A nanobody against S-adenosylmethionine decarboxylase proenzyme

A cysteine on a helix is the most distinctive residue of this site on S-adenosylmethionine decarboxylase proenzyme from Betaproteobacteria. Leucines lie beside it, a glutamate and a lysine flank it, and a nearby strand offers backbone hydrogen bonds. The binder is a 120-residue nanobody. All structures and binding outcomes here are computed estimates, and none has been measured.

Target sequence: MQLAGQHCLLDVSGIDIEWAKDAVRIEALLREVAHAAGATIINSHFHTFGAGGGVTGVLLLAESHISIHTWPEHAYAALDIFMCGSHQIELALCLLKSKMQSDFININMINRGLPTNLN

Starting binder sequence: QWQLVESGGGLVQAGGSLRLSCTASGFTLSGLDPGWYRQTAGNEREWVALITAGDLTGYADSVKGRFTISRDNAKNTVYLQMNSLKPEDTAVYYCTALVPIGPNLERFYWGQGTPVTVSS

A model of the two together, with the target as the first chain:
């Protein structure tokens, strides 16, 4: 396969601070996004840094993944979404953006795959 | 000034229907991904539905099959058709949109909310 998928990098600011500390709620949101996008969830791991610190985590999907790292002290999260198929990532991205309840979102989209022009 | 204005809320009996409208002013909804949230007393705002620029739709599990989001770009308006309403749907409903304000930057906008009460 020459094109493996798309990788979206999100910088999300002005997020809810209590959500940013809550690994259970973060995982629930990402699972909902993956399900709505039609992705099959394989496994996940989310870690809470102690004493009201942030969360780092990954949701493993059959052909894809979603990762997140939150900084409650800055009301900020960094996410990446890698998915095969343009329809899955479009709906996943729009759903994630809508559900994050943020003030601002910065988005960078990167195509992933083998070069097509090699002989 | 940029605004989202909701209308269509009210009191309805369980099993009934309401249609909410949200009209944008100061910016165009065409090409954006507007949506709806709701908030019950004492709880956080809950996502309800969205419609993408490509007309893909998404719904919260609690409303799937009962609520339908749609848009009319000529009227700069997004709708939420709510059928088979339950007392649990009682909330203030908010229209939302992420609006581009720079090359890769979007800002989240909220309407003022329209209250919906579903009586048993």
């Amino acid at each position: 396969m020459q094109l493996a998928g798309q990788h979206c990098l999100l910088d999300v600011s002005g997020i809810d601070i209590e959500w940013a500390k809550d690994a259970v709620r973060i995982e629930a949101l990402l699972r909902e996004v993956a399900h709505a996008a039609g992705a099959t969830i394989i496994n996940s791991h989310f870690h809470t840094f102690g004493a009201g610190g942030g969360v780092t985590g990954v949701l493993l999907l059959a052909e894809s993944h979603i990762s997140i790292h939150t900084w409650p002290e800055h009301a900020y999260a960094a996410l990446d979404i890698f998915m095969c198929g343009s329809h899955q990532i479009e709906l996943a991205l729009c759903l994630l953006k809508s559900k994050m309840q943020s003030d601002f979102i910065n988005i960078n989209m990167i195509n992933r795959g083998l070069p097509t022009n090699l002989n | 000034q940029w605004q989202l204005v909701e209308s269509g809320g009210g009191l309805v009996q369980a099993g009934g229907s309401l249609r909410l409208s949200c009209t944008a002013s100061g910016f165009t909804l065409s090409g954006l991904d507007p949506g709806w949230y709701r908030q019950t007393a004492g709880n956080e705002r809950e996502w309800v539905a969205l419609i993408t620029a490509g007309d893909l739709t998404g719904y919260a599990d609690s409303v799937k099959g009962r609520f339908t989001i749609s848009r009319d770009n000529a009227k700069n308006t997004v709708y939420l058709q709510m059928n088979s309403l339950k007392p649990e749907d009682t909330a203030v409903y908010y229209c939302t949109a992420l609006v581009p304000i720079g090359p890769n930057l979007e800002r989240f906008y909220w309407g003022q909310g329209t209250p919906v009460t579903v009586s048993s």

Numbering is sequential along each chain and follows no antibody scheme. At the start, binder Asp33 in CDR1 and Leu50 and Thr52 in CDR2 surround the cysteine, target Cys94. Framework residues Tyr37 and Trp47 meet the same helix farther along, while CDR3 follows the target strand around Phe104. Each candidate is built on, and compared with, the best binder so far, called the working design.

Binding with L50W is predicted to worsen greatly. Binder Leu50 rests against target Cys94 and Leu95, a good nonpolar match, whereas the tryptophan variant cannot be placed on the target with confidence. The indole is probably too bulky for the space over the helix.

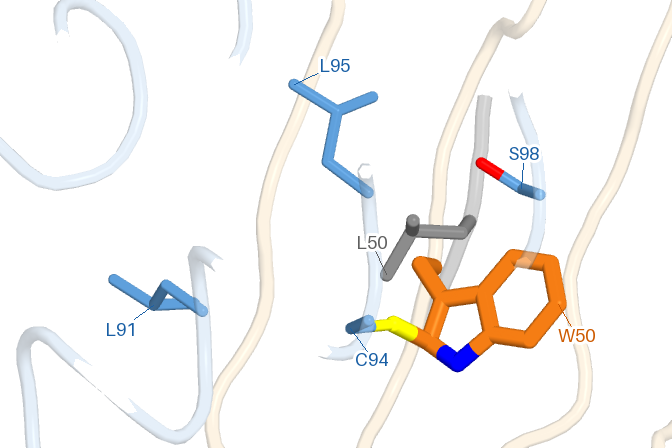
L50W, with the old side chain in gray, the new one in orange, and target Leu91, Cys94, Leu95 and Ser98 in blue. Dashes in these pictures mark polar contacts in a single prediction; only those that persist from model to model count as bonds in the text.

If L105Q is introduced into CDR3, binding is expected to improve. The leucine touches target Phe104 and Asn106, and the glutamine keeps only Phe104. Elsewhere, binder Trp47 gains contact with target Ala36, and binder Leu98 loses target Ile105. An amide may suit a partly exposed position, though the contacts do not clearly explain the gain. This candidate becomes the working design.

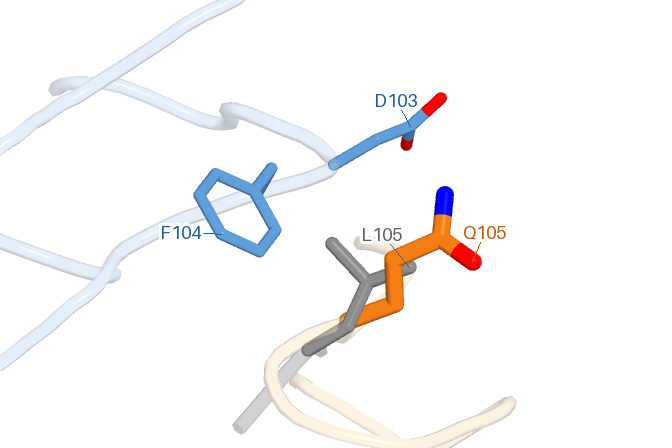
L105Q near target Asp103 and Phe104, with the old binder laid onto the new pose.

For the binder in complex with the target, T52R is predicted to reduce affinity sharply. In the working design, binder Thr52 hydrogen-bonds to target Glu90 and fits against Glu90, Leu91 and Cys94. Arginine could in principle pair with the glutamate, but no reliable complex emerges, which suggests that a long side chain cannot reproduce this close fit.

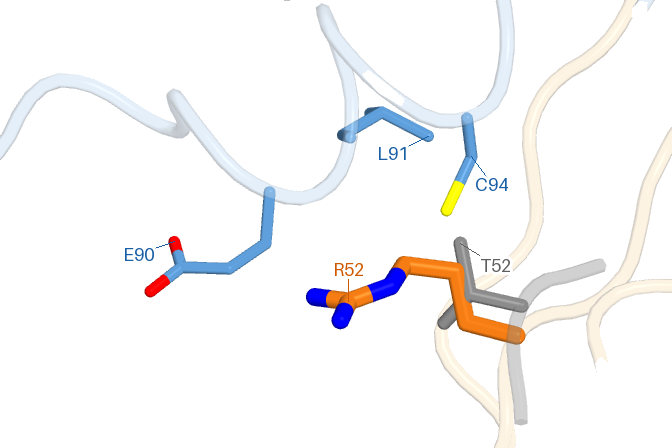
T52R beside target Glu90, Leu91 and Cys94.

Provided T52V+N104V is present, the binder's modelled hold loosens greatly. Valine has the shape of binder Thr52 but lacks the hydroxyl that bonds to target Glu90. In CDR3, Asn104 only grazes the target strand before the change. The lost hydroxyl is a plausible cause, but the complex is uncertain and the two substitutions cannot be judged separately.

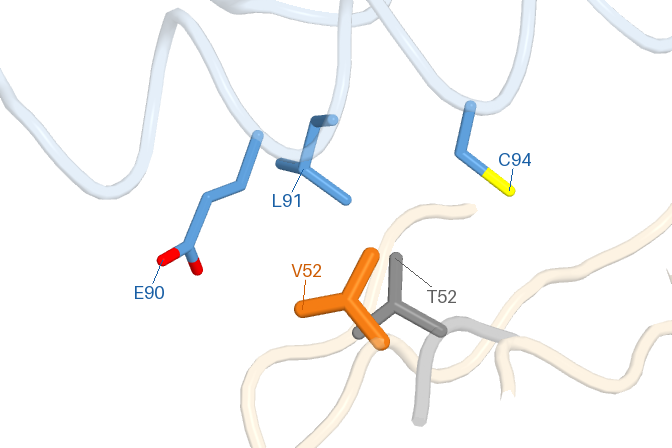
T52V beside target Glu90, Leu91 and Cys94.

Predicted binding with L98V+N104I, both in CDR3, improves. Valine at binder position 98 largely withdraws from target Lys97, while isoleucine at 104 settles against target Phe104 and Asn106 and forms a backbone hydrogen bond with Ile105. Binder Glu106 also gains contact with that target isoleucine, although binder Leu50 and Trp110 lose target Leu95 and Gln101, respectively. Closer pairing with the strand may outweigh these losses. Both substitutions are carried forward.

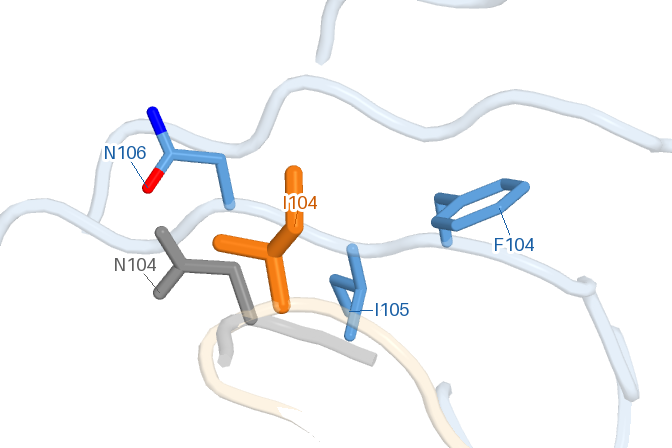
N104I beside target Phe104, Ile105 and Asn106.

If I104N+F108H is introduced, computed binding improves. The restored binder Asn104 keeps the backbone bond to target Ile105, so that bond does not require isoleucine. At CDR3 position 108, phenylalanine lies against target Ser98 and Gln101, whereas histidine hydrogen-bonds to Gln101 and the backbone of Ser102. Binder Trp110 also bonds to target Gln101, and binder Leu50 regains target Leu95. A polar ring seems well suited to this polar loop, though neither substitution is tested alone. The working design now carries L98V, L105Q and F108H.

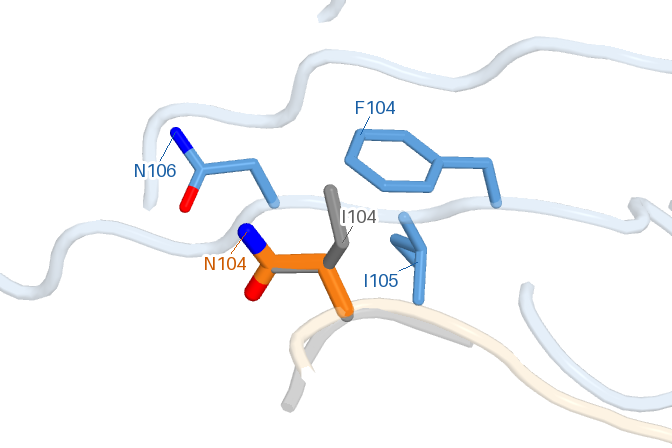
I104N beside target Phe104, Ile105 and Asn106.

The V98P+Q105L variant is predicted to be an affinity-reducing change. Proline, like valine, only brushes target Lys97, and leucine at binder position 105 contacts target Asn106 in place of Phe104. Binder Asp33 gains a salt bridge to target Lys97, but the backbone bond between binder Asn104 and target Ile105 disappears. Proline may distort CDR3, and undoing the favorable L105Q may add to the cost.

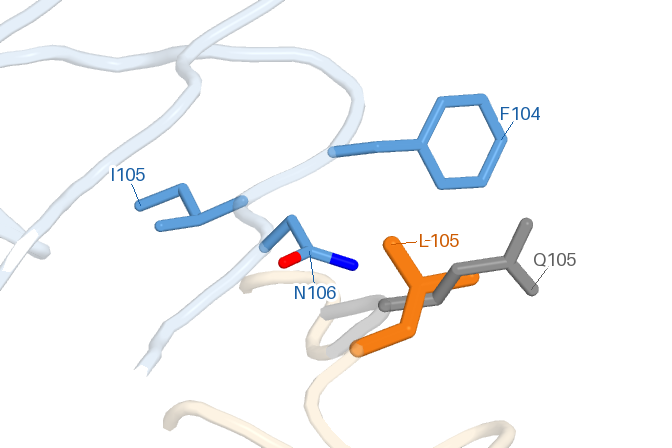
Q105L near target Phe104, Ile105 and Asn106, with the old binder laid onto the new pose.

With V98S+H108D present, the binder's hold is expected to loosen greatly. Serine at 98 stays at the margin of the interface, while aspartate at 108 gives up the histidine's hydrogen bonds to target Gln101 and Ser102. Binder Asn104 also loses its backbone bond and packing with target Ile105. The pair appears to loosen CDR3 from both loop and strand.

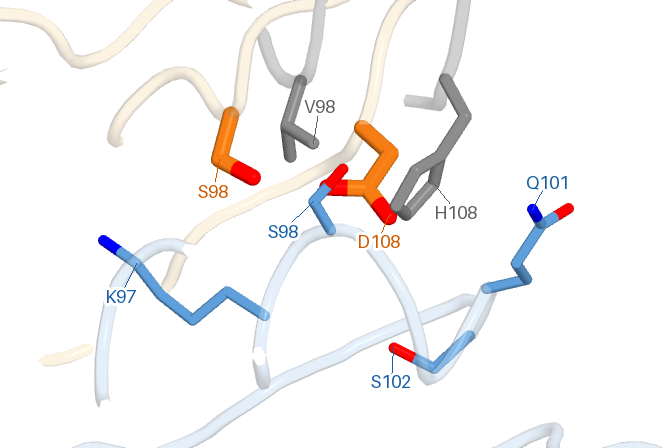
H108D and V98S near target Lys97, Ser98, Gln101 and Ser102.

Binding with T52N+T57S, both in CDR2, worsens markedly in the prediction. Asparagine at 52 still meets target Cys94 but no longer bonds to Glu90, and either residue at 57 hardly reaches target Leu91. Binder Asn104 again parts from target Ile105. Position 52 is the likelier source, which would mean that polarity cannot replace the geometry of threonine.

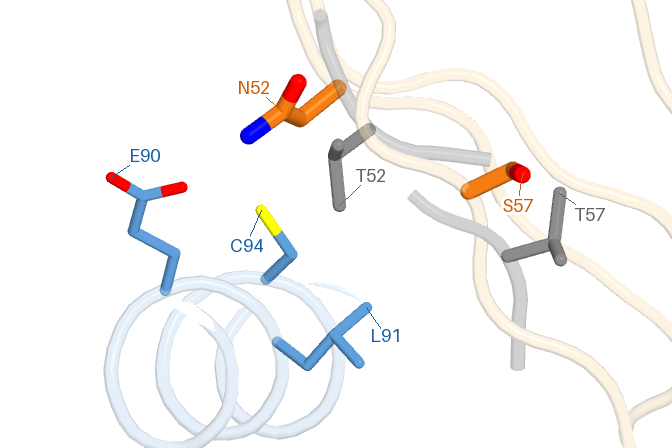
T52N and T57S near target Glu90, Leu91 and Cys94.

If G54A is introduced into CDR2, predicted binding stays about the same. Glycine and alanine alike only skim target Glu90, so the added methyl group seems to find neither an obstacle nor a partner. The working design keeps its glycine.

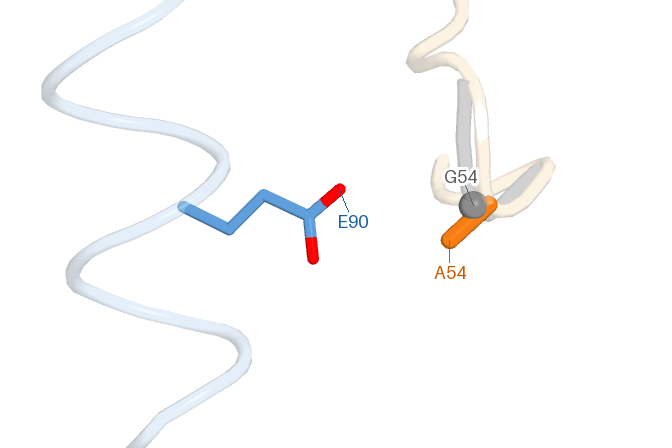
G54A near target Glu90.

In the modelled complex, G54R+H108E reduces affinity. Arginine at 54 forms a new salt bridge with target Glu90. Glutamate at 108 hydrogen-bonds to target Ser98 and Gln101 but lacks the histidine's bond to the Ser102 backbone. Binder Trp110 loses its bond to target Gln101, and binder Asn104 loses its packing on the strand. These losses, perhaps driven by the acid at 108, apparently outweigh the new ion pair.

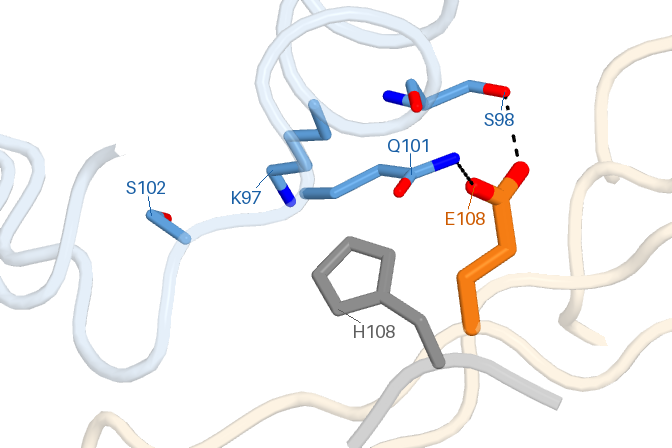
H108E near target Lys97, Ser98, Gln101 and Ser102.

Provided D33S+T52E is present, the predicted hold becomes far looser. Binder Asp33 and Thr52 both sit against target Cys94, and their replacements scarcely reach it. The bond to target Glu90 is lost, the binder shifts, and its Trp47 leaves target Glu32 and Ala36. A longer, acidic residue near that target glutamate is probably unfavorable, although the serine may contribute too.

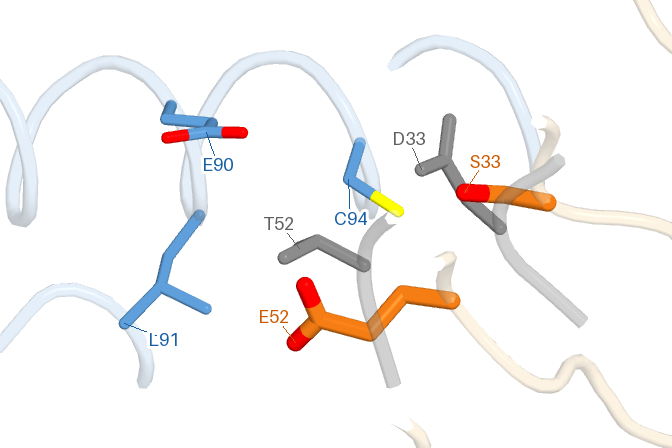
T52E and D33S near target Glu90, Leu91 and Cys94.

Binding with D33Y+L50Y is computed to worsen greatly. Both tyrosines keep the old contacts, while the one at 33 adds a hydrogen bond to target Glu90 and the one at 50 reaches target Ser98. Yet the binder moves, and its Trp47 loses target Glu32 and Ala36. Two large rings over the cysteine seem to gain local contacts at the expense of the overall fit.

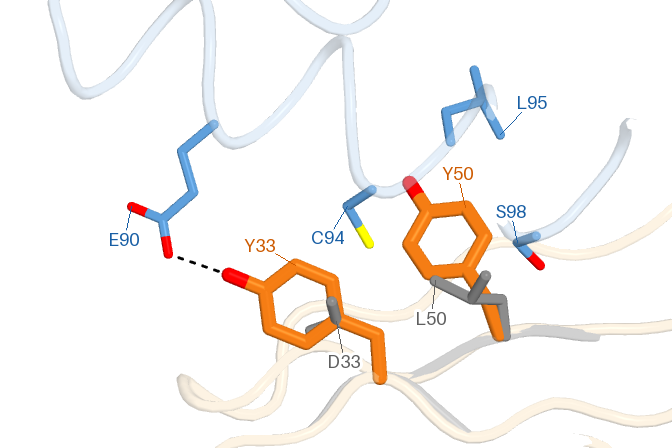
L50Y and D33Y near target Glu90, Cys94, Leu95 and Ser98, with the old binder laid onto the new pose.

If T52K is introduced, binding is expected to weaken sharply. Lysine touches target Cys94 but loses the threonine's hydrogen bond to Glu90 and forms no salt bridge in return. The binder is displaced, again separating its Trp47 from target Glu32 and Ala36. As with arginine, fit appears to matter more here than complementary charge.

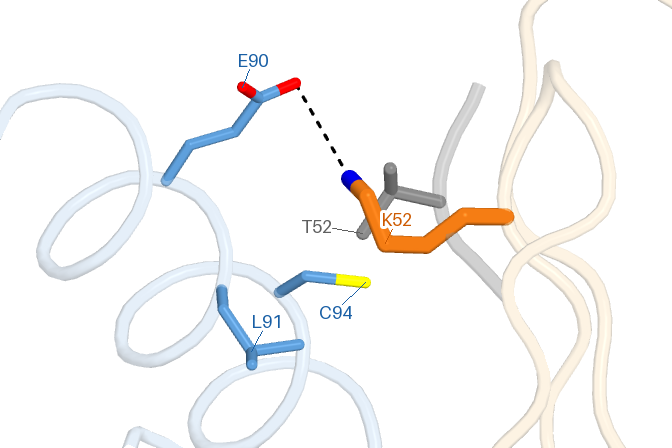
T52K beside target Glu90, Leu91 and Cys94.

For the bound nanobody, G58A is predicted to be affinity-neutral. Glycine at this CDR2 position lies just within reach of target Leu91, and alanine makes contact with target Ala36. That small nonpolar contact brings no evident benefit, and the substitution is not kept.

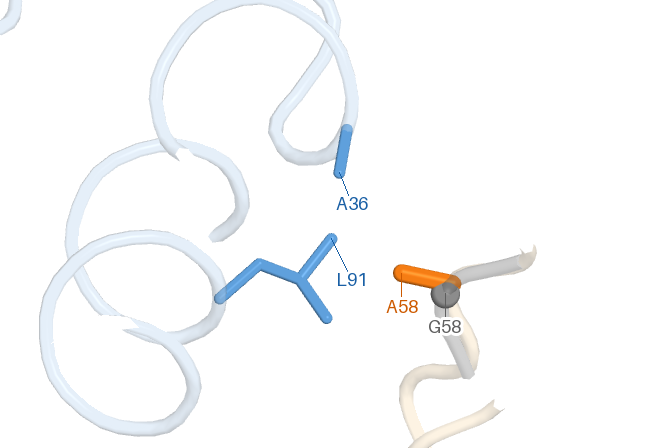
G58A near target Ala36 and Leu91.

With N104F+H108S present, the modelled hold is about unchanged. Phenylalanine at 104 preserves the backbone bond to target Ile105 and the contact with Asn106. Serine at 108 still touches target Gln101, without the histidine's hydrogen bonds. Either those bonds are dispensable or the two substitutions offset each other. The working design stays as it is.

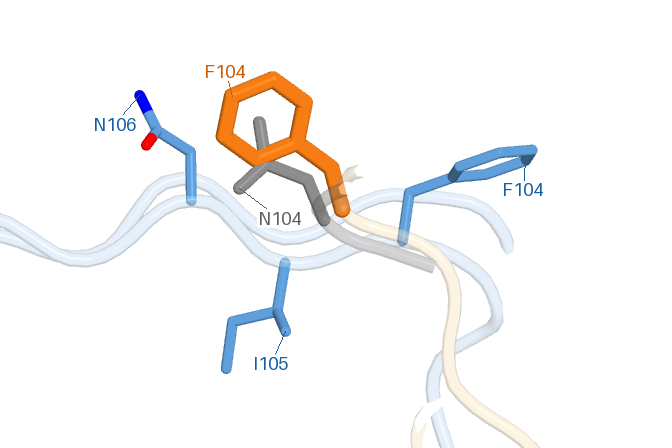
N104F beside target Phe104, Ile105 and Asn106.

Binding with D33I is predicted to worsen greatly. Binder Asp33 lies against target Cys94 and, in some related complexes, pairs with Lys97. The isoleucine variant has no dependable placement, so the cause is uncertain, but its branched bulk or the missing charge could be responsible.

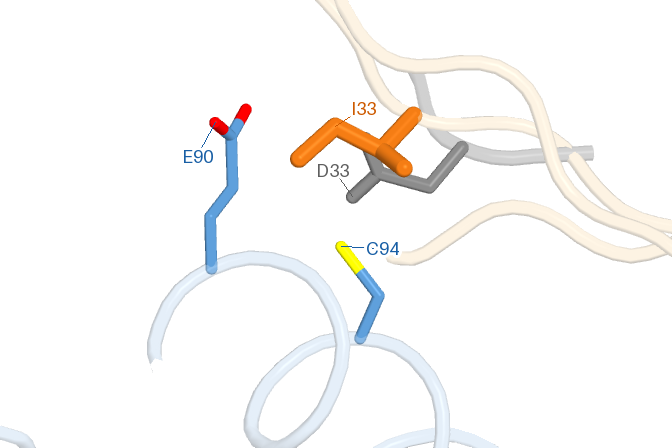
D33I near target Glu90 and Cys94.

If G54S is introduced, computed binding stays about the same. Serine hydrogen-bonds to target Glu90, which glycine hardly contacts. At the rim of the site, such a bond may do little more than replace one to water. The substitution is not kept.

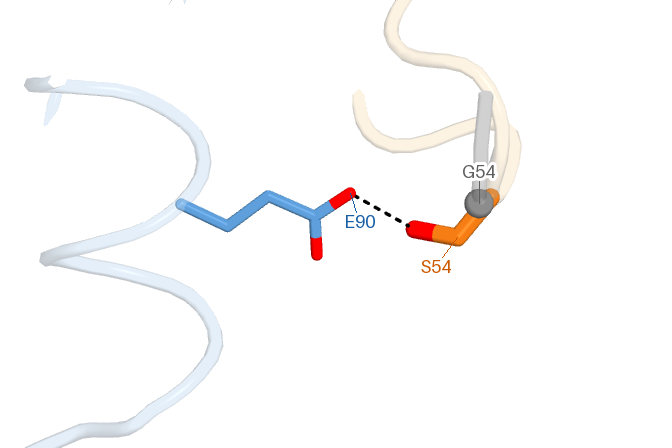
G54S near target Glu90.

The best design of the series carries L98V+L105Q+F108H. It is predicted to bind far better than the start, and its interface is modelled with confidence.

Final binder sequence: QWQLVESGGGLVQAGGSLRLSCTASGFTLSGLDPGWYRQTAGNEREWVALITAGDLTGYADSVKGRFTISRDNAKNTVYLQMNSLKPEDTAVYYCTAVVPIGPNQERHYWGQGTPVTVSS

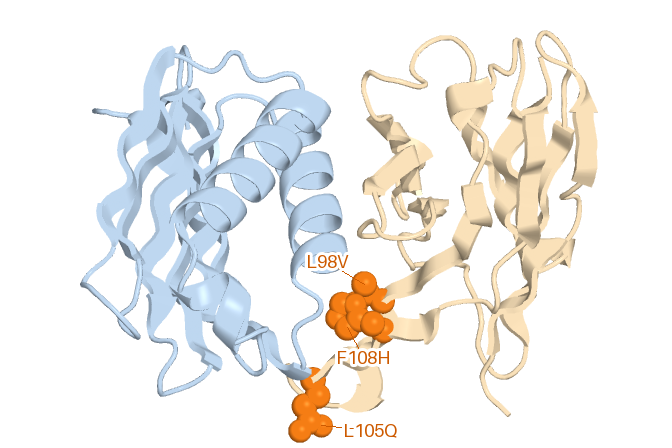
The whole final complex, with the target in pale blue, the binder in pale orange and the side chains that differ from the start as orange spheres.

The predictions favor a compact fit around target Cys94: aspartate at binder position 33, leucine at 50, and threonine at 52 with its hydroxyl bonded to target Glu90. Binder Leu56 covers the neighboring helix surface. Framework Tyr37, Glu44, Trp47, Asp61 and Trp110 extend the interface with aromatic packing, hydrogen bonds and a salt bridge, although these residues and Leu56 are never varied.

In CDR3, the predictions favor backbone pairing of binder positions 104 and 106 with the target strand, with Glu106 also forming a salt bridge to target Lys97. Binder position 104 appears to accept several side chains, and 105 does better with glutamine than leucine. Valine at 98 and histidine at 108 belong to the best combination, but their separate contributions are unresolved. Binder positions 54 and 58 tolerate small residues without gain.

The predictions disfavor large aromatic rings over the cysteine, isoleucine at binder position 33, and long or charged residues at 52. Combinations that put valine or asparagine at 52, an acid at 108, or proline or serine at 98 also fare poorly. An added hydrogen bond or salt bridge is expected to help little if it comes with a disturbed fit on the helix or the strand.